The target is the bacterial ribonuclease VapC: MIVDASAILAILLEESDGDAMEDKLLSPRQRHAMSPVNYLEAAVKADGLKDTRKGAELNNLLADFGIEIVVVTPEQALLAREAYKQFGKGNHPAKLNLGDCFAYALAKARREPLLFKGDDFRMTDIEAAI

The starting minibinder was: SNALANAYVDYVKKNAKSPADGIAMLSALLELGVDMFDAKLKALADAGDSDANLDMIIETKHNKRLFRKRILEEQYELSQ

Every structure described here, like every gain, loss or tie in binding, was computed rather than measured.

## Candidate 1: A52E, D55W

Both edits fell in the binder's third helix, where Asp55 formed a salt bridge with target Arg53 and Ala52 had no lasting contact. The predicted binding call for the pair was a gain, making this the running best.

Trp55 lay against Arg53, plausibly because a broad ring suits arginine's flat charged group, though Glu52 may have contributed without a contact. Binder Glu77's bridge to target Arg29 dropped out of this model.

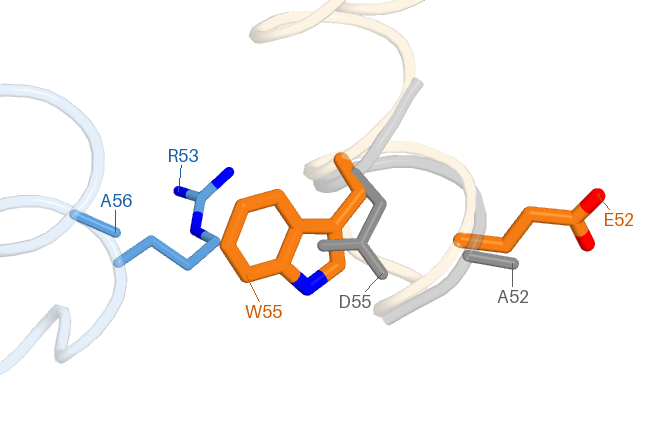
D55W and A52E beside target Arg53 and Ala56, with old side chains gray, new ones orange and target residues blue. Throughout, dashed lines are the polar contacts of just the one model drawn; the text follows the consensus of the predictions, so the two can differ.

## Candidate 2: K69V, L72V, E73P

Further along that helix, Lys69 grazed target Leu26 and Asp64, Leu72 grazed Leu26 and Pro28, and Glu73 grazed Pro28. The bottom line was far poorer predicted binding, and the edits were dropped.

No reliable pose emerged. Proline disrupts helices and valine suits them poorly, so the helix itself may have suffered.

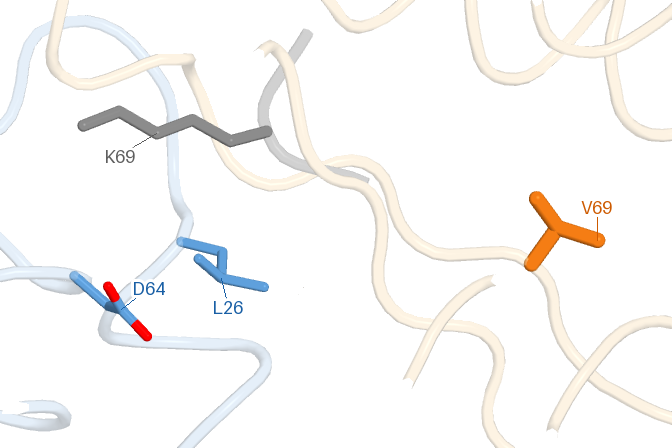
K69V laid onto the earlier pose, near target Leu26 and Asp64.

## Candidate 3: H62S

Binder His62 leaned on target Asp64 and hydrogen-bonded to it. Following H62S, the target was expected to be bound better than by the running best, and the edit was kept.

Ser62 preserved the hydrogen bond, while binder Leu66 settled against Asp64 and Lys69 bonded to its backbone. The smaller side chain probably let the helix sit closer.

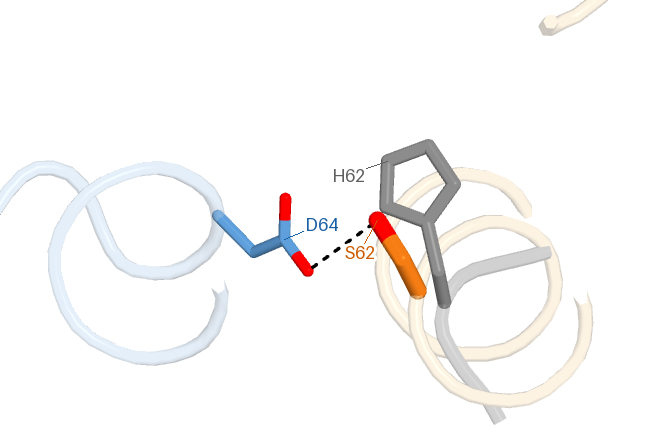
H62S beside target Asp64.

## Candidate 4: S18N, L54A

Binder Ser18 sat in a loop without steady target contact, while Leu54 rested on target Arg53. Binding-wise, the variant was predicted to be improved, and both edits carried forward.

Ala54 still reached Arg53, so a large side chain seemed unnecessary there. Binder Arg65 stopped pressing against target Asp64, and the contacts offered no clear explanation for the gain.

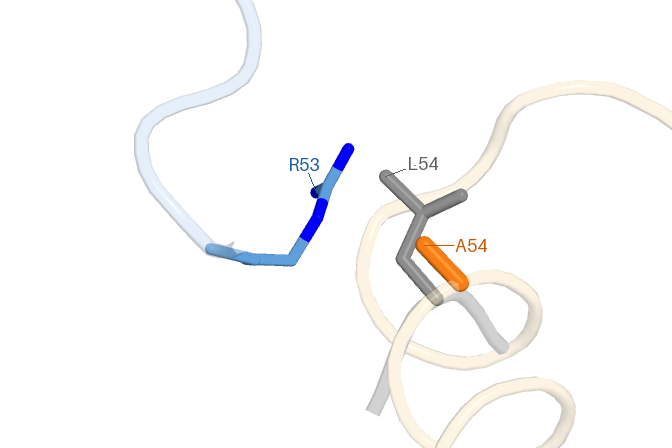
L54A beside target Arg53.

## Candidate 5: D51E, L66F, L72M

Binder Asp51 bridged to target Arg53, Leu66 lay against Asp64, and Leu72 brushed Leu26 and Pro28. When these edits entered the running best, modelled binding declined, and they were discarded.

Phe66 and Met72 both nestled against the target, and binder Arg65 gained contacts. However, Glu51 hardly reached Arg53 and binder Lys69 lost its backbone bond, perhaps outweighing the additions.

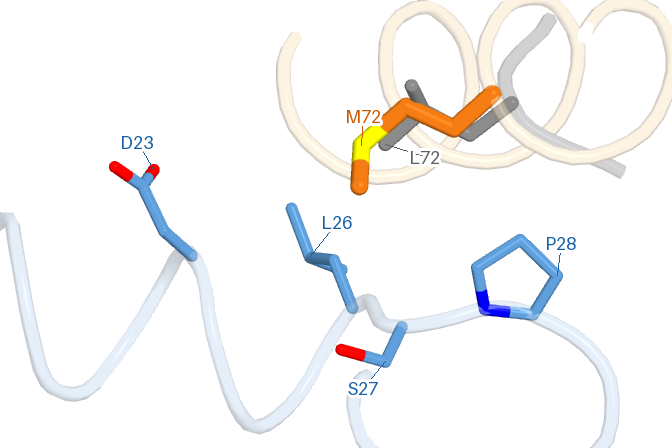
L72M among target Asp23, Leu26, Ser27 and Pro28.

## Candidate 6: D51M, L72Y

These edits again replaced Asp51, the partner of target Arg53, and the lightly engaged Leu72. The computed binding call was a loss, so neither stayed.

Tyr72 met target Leu26, but Met51 found no partner and binder Lys69's backbone bond disappeared. As before, extra packing at position 72 apparently failed to repay lost polar contacts.

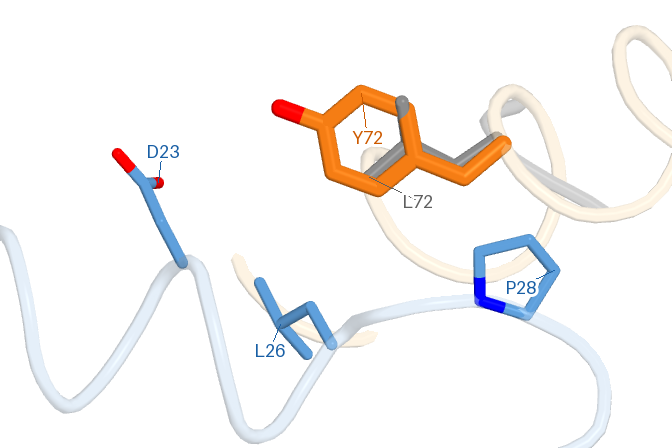
L72Y near target Asp23, Leu26 and Pro28.

## Candidate 7: W55D, I58A, E77L

In the running best, Trp55 covered target Arg53 and Ala56, Ile58 touched Arg53 and Glu57, and Glu77 again bridged to Arg29. The bottom line was poorer predicted binding, and the set was rejected.

Asp55 paired with Arg53, but binder Ala54 and Ala58 lost contact, and Leu77 only skimmed Arg29. Stripping the packing around Arg53 was a plausible cause.

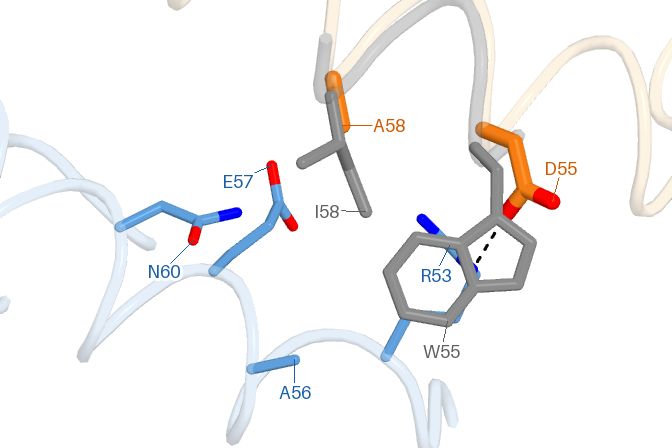
W55D and I58A near target Arg53, Ala56, Glu57 and Asn60.

## Candidate 8: L32K, N53T, I57A

Leu32, in the binder's second helix, and Asn53 and Ile57, in its third, had no lasting target contact. Following these edits, the target was predicted to be bound better, giving a new running best.

The replacements made no steady contacts either, leaving the gain unexplained. An effect on the binder's own fold was possible.

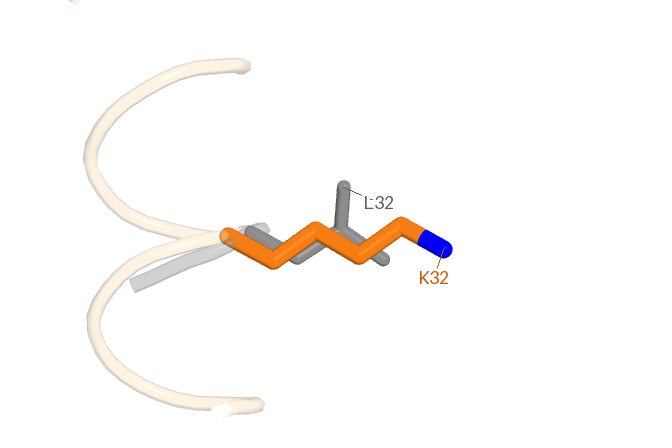
L32K, with no target residue near enough to draw.

## Candidate 9: E31Q, W55D

Binder Glu31, in the second helix, had no target partner, while Trp55 lay on target Arg53 and Ala56. Binding-wise, the variant was modelled as impaired and was set aside.

Gln31 stayed unengaged, Asp55 bridged to Arg53, and binder Glu77 lost its bridge. Although never changed alone, position 55 again seemed better served by tryptophan than by a complementary charge.

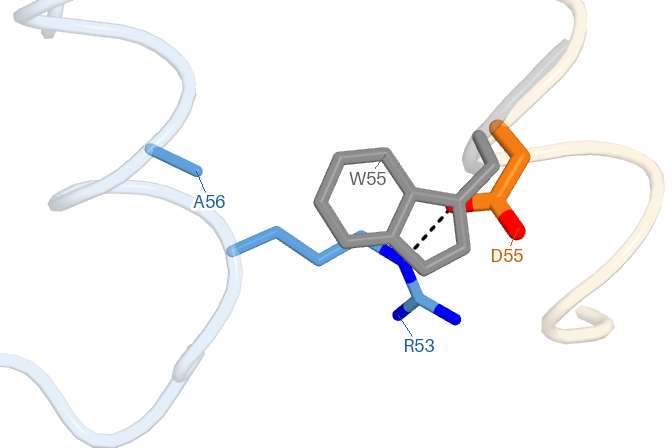
W55D beside target Arg53 and Ala56.

## Candidate 10: E77L

Near the binder's end, Glu77 paired with target Arg29. When E77L was introduced alone, predicted binding held roughly steady, and the running best stood.

Leu77 scarcely reached Arg29, so the bridge appeared dispensable, as solvent-exposed ones often are. This also pointed to the other two edits as the source of candidate 7's loss.

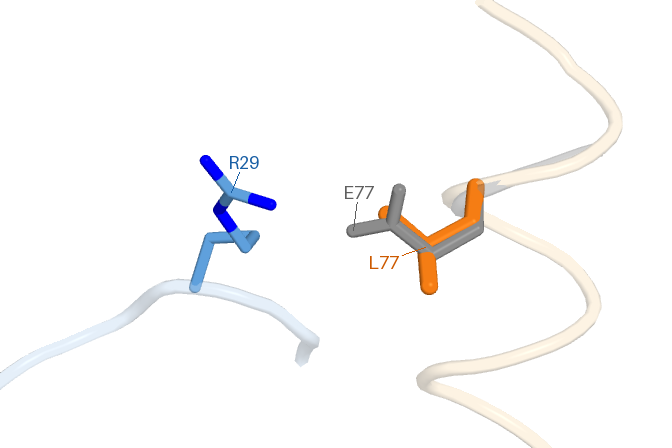
E77L beside target Arg29.

## Candidate 11: S62R, L66H, Y76E

Binder Ser62 and Leu66 met target Asp64, while Tyr76 rested on Pro28 and Arg29. The predicted binding call was a large loss, and nothing carried forward.

Arg62 bridged to Asp64 and touched target Asn60, His66 hydrogen-bonded to Asp64, and Glu76 kept tyrosine's partners. Yet binder Trp55, Ile58 and Lys69 each lost contact with a partner, suggesting that bulk at position 62 may have displaced the helix.

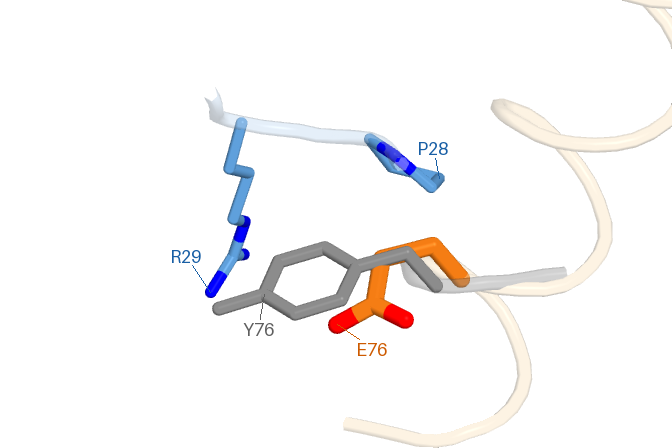
Y76E beside target Pro28 and Arg29.

## Candidate 12: W55F, K61W

Binder Trp55 covered target Arg53 and Ala56, and Lys61 bridged to Glu14 and Glu57 despite the nearby positive charge of target Lys54. The bottom line was much poorer computed binding, so both edits were dropped.

The variant could not be placed confidently. Exchanging a lysine between two carboxylates for a bulky neutral ring was the likelier cause, though it was not isolated.

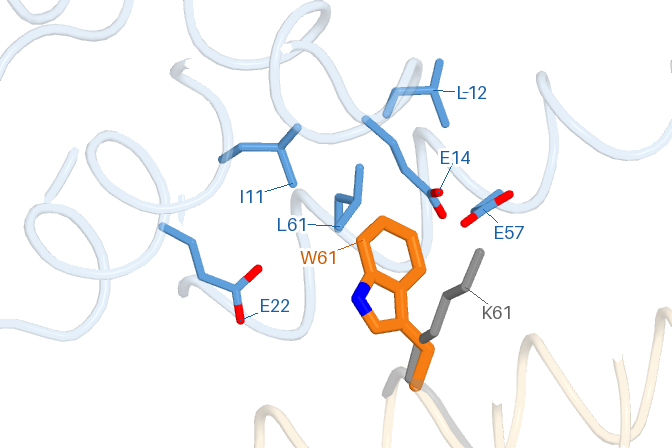
K61W laid onto the earlier pose, near target Glu14, Glu22, Glu57 and Leu61.

## Candidate 13: K69E

Binder Lys69 hydrogen-bonded to the backbone of target Asp64. Following K69E, the target was expected to be bound far worse, and lysine stayed.

No dependable pose was found. Glutamate cannot donate that hydrogen bond, and its charge was probably repelled by Asp64.

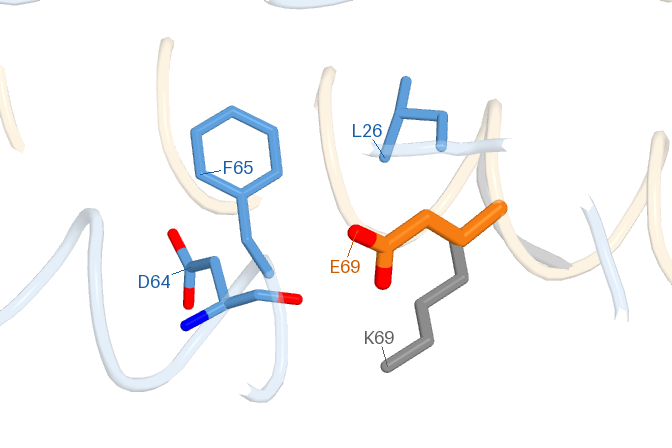
K69E laid onto the earlier pose, near target Leu26, Asp64 and Phe65.

## Candidate 14: R68Y

Binder Arg68 bridged to target Glu22 and Asp23 and lay along Leu26. Binding-wise, the variant was predicted to be severely impaired and was rejected.

Tyr68 retained the Leu26 contact, but the bridges vanished, along with binder Lys69's backbone bond. Packing alone seemed unable to replace positive charge here.

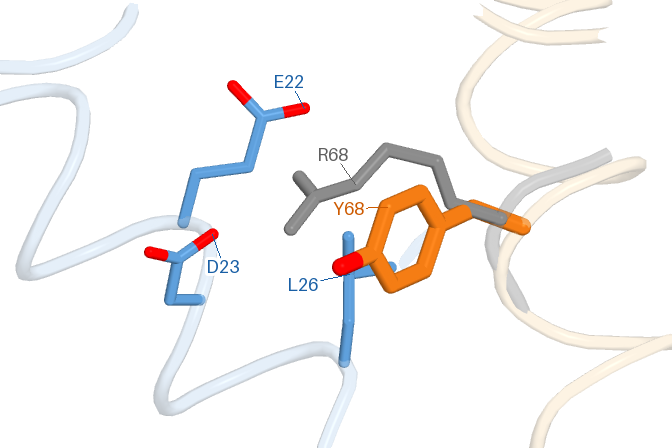
R68Y beside target Glu22, Asp23 and Leu26.

## Candidate 15: K61F, L66K

Binder Lys61 paired with target Glu14 and Glu57, and Leu66 leaned on Asp64. When both edits entered the running best, modelled binding fell sharply, and neither was kept.

The pose was uncertain, as with the previous aromatic at position 61. That fitted a need for lysine's charge, although L66K could have shared the blame.

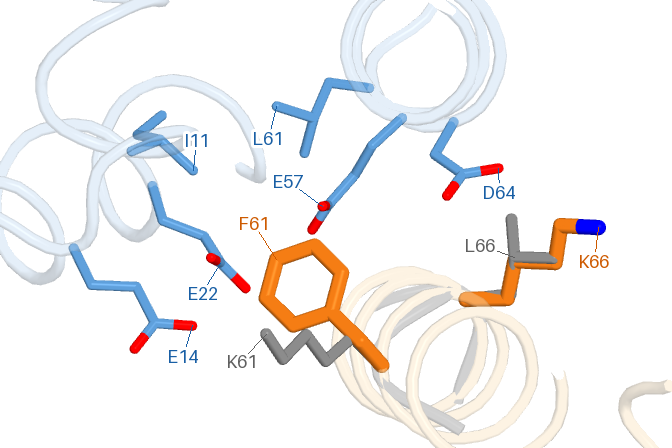
K61F and L66K laid onto the earlier pose, near target Glu14, Glu57 and Asp64.

## Candidate 16: A54E, R65M

Binder Ala54 touched target Arg53, while Arg65 bridged to Asp64 and lay against Glu22, Leu61 and Phe65. The computed binding call was a heavy loss, leaving the running best unchanged.

Met65 still fitted against the target but formed no bridge, and Glu54 touched Arg53 while approaching the target's own Asp51. Lost attraction and new repulsion may both have mattered.

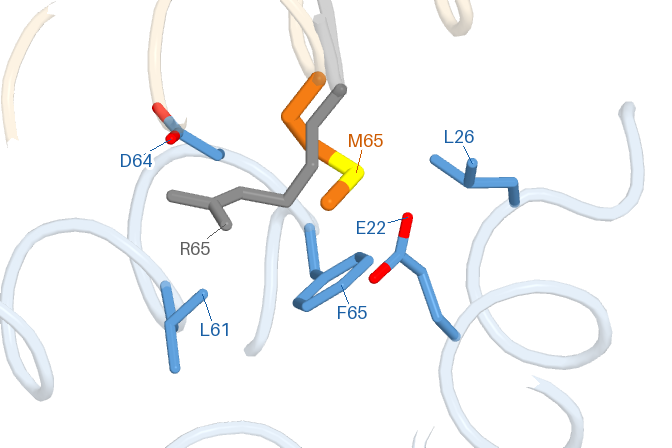
R65M among target Glu22, Leu26, Leu61, Asp64 and Phe65.

## Candidate 17: W55Q, K61N

Binder Trp55 rested on target Arg53 and Ala56, and Lys61 held Glu14 and Glu57. The bottom line was far weaker predicted binding, and the pair was discarded.

Gln55 only grazed Arg53, and Asn61 had no steady partner. Neutral amides apparently supplied neither the broad surface nor the reach and charge of the originals.

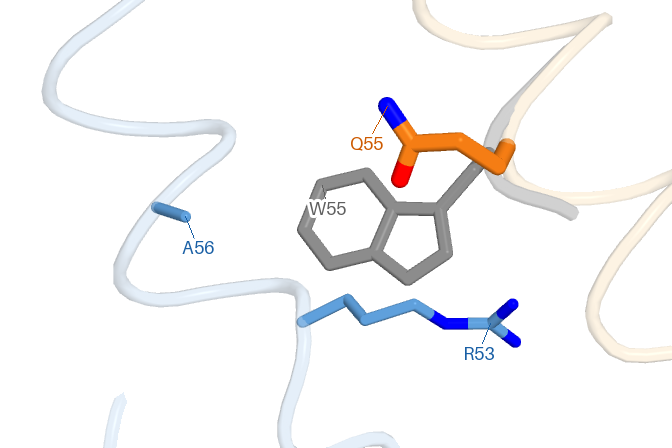
W55Q beside target Arg53 and Ala56.

## Candidate 18: D46E, I58A, L66K

Binder Asp46, in the second helix, had no target partner, Ile58 touched target Arg53 and Glu57, and Leu66 met Asp64. Following these edits, the target was predicted to be bound much worse, and they were dropped.

Glu46 and Ala58 made no lasting contact, and Lys66 merely brushed Asp64 despite their opposite charges. Binder Ser50 gained a backbone hydrogen bond to Arg53, but Trp55 and Lys69 lost their holds, suggesting a shifted helix.

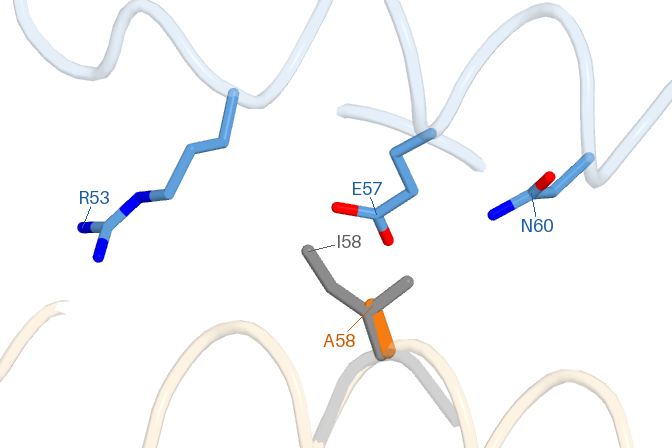
I58A near target Arg53, Glu57 and Asn60.

## The final design

Candidate 8 was the overall best, carrying S18N, L32K, A52E, N53T, L54A, D55W, I57A and H62S. It had a confidently modelled interface and was predicted to bind far better than the start.

Its sequence was: SNALANAYVDYVKKNAKNPADGIAMLSALLEKGVDMFDAKLKALADAGDSDETAWMAIETKSNKRLFRKRILEEQYELSQ

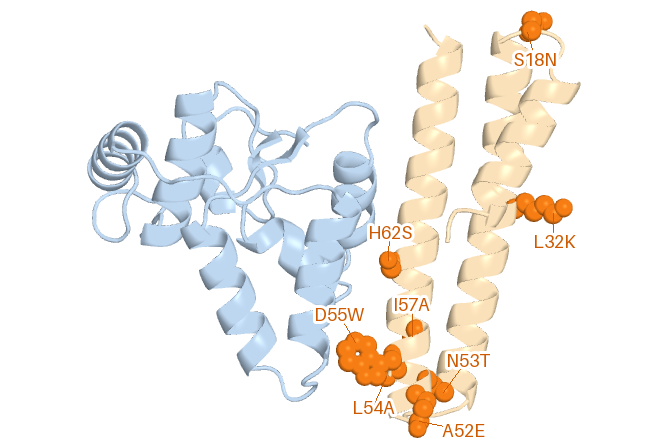
The final complex, with the target pale blue, the binder pale orange and side chains changed from the start as orange spheres.

The predictions favored a third helix that presents positive side chains to the target's acidic surface: Lys61 to Glu14 and Glu57, Arg65 to Asp64, Arg68 to Glu22 and Asp23, and Lys69 to the Asp64 backbone. Single edits supported this directly at positions 68 and 69, and also favored a small hydrogen-bonding serine at 62.

Combined edits suggested surrounding target Arg53 with binder Asp51, a small Ala54, an aromatic Trp55 and a hydrophobic Ile58, while keeping Leu66 against target Asp64. Binder Glu77's bridge appeared optional. The predictions disfavored neutralizing or reversing the positive charges and thinning the packing at 55 and 58. Less certainly, they also argued against bulk at 62, an acid at 54 and proline within the helix.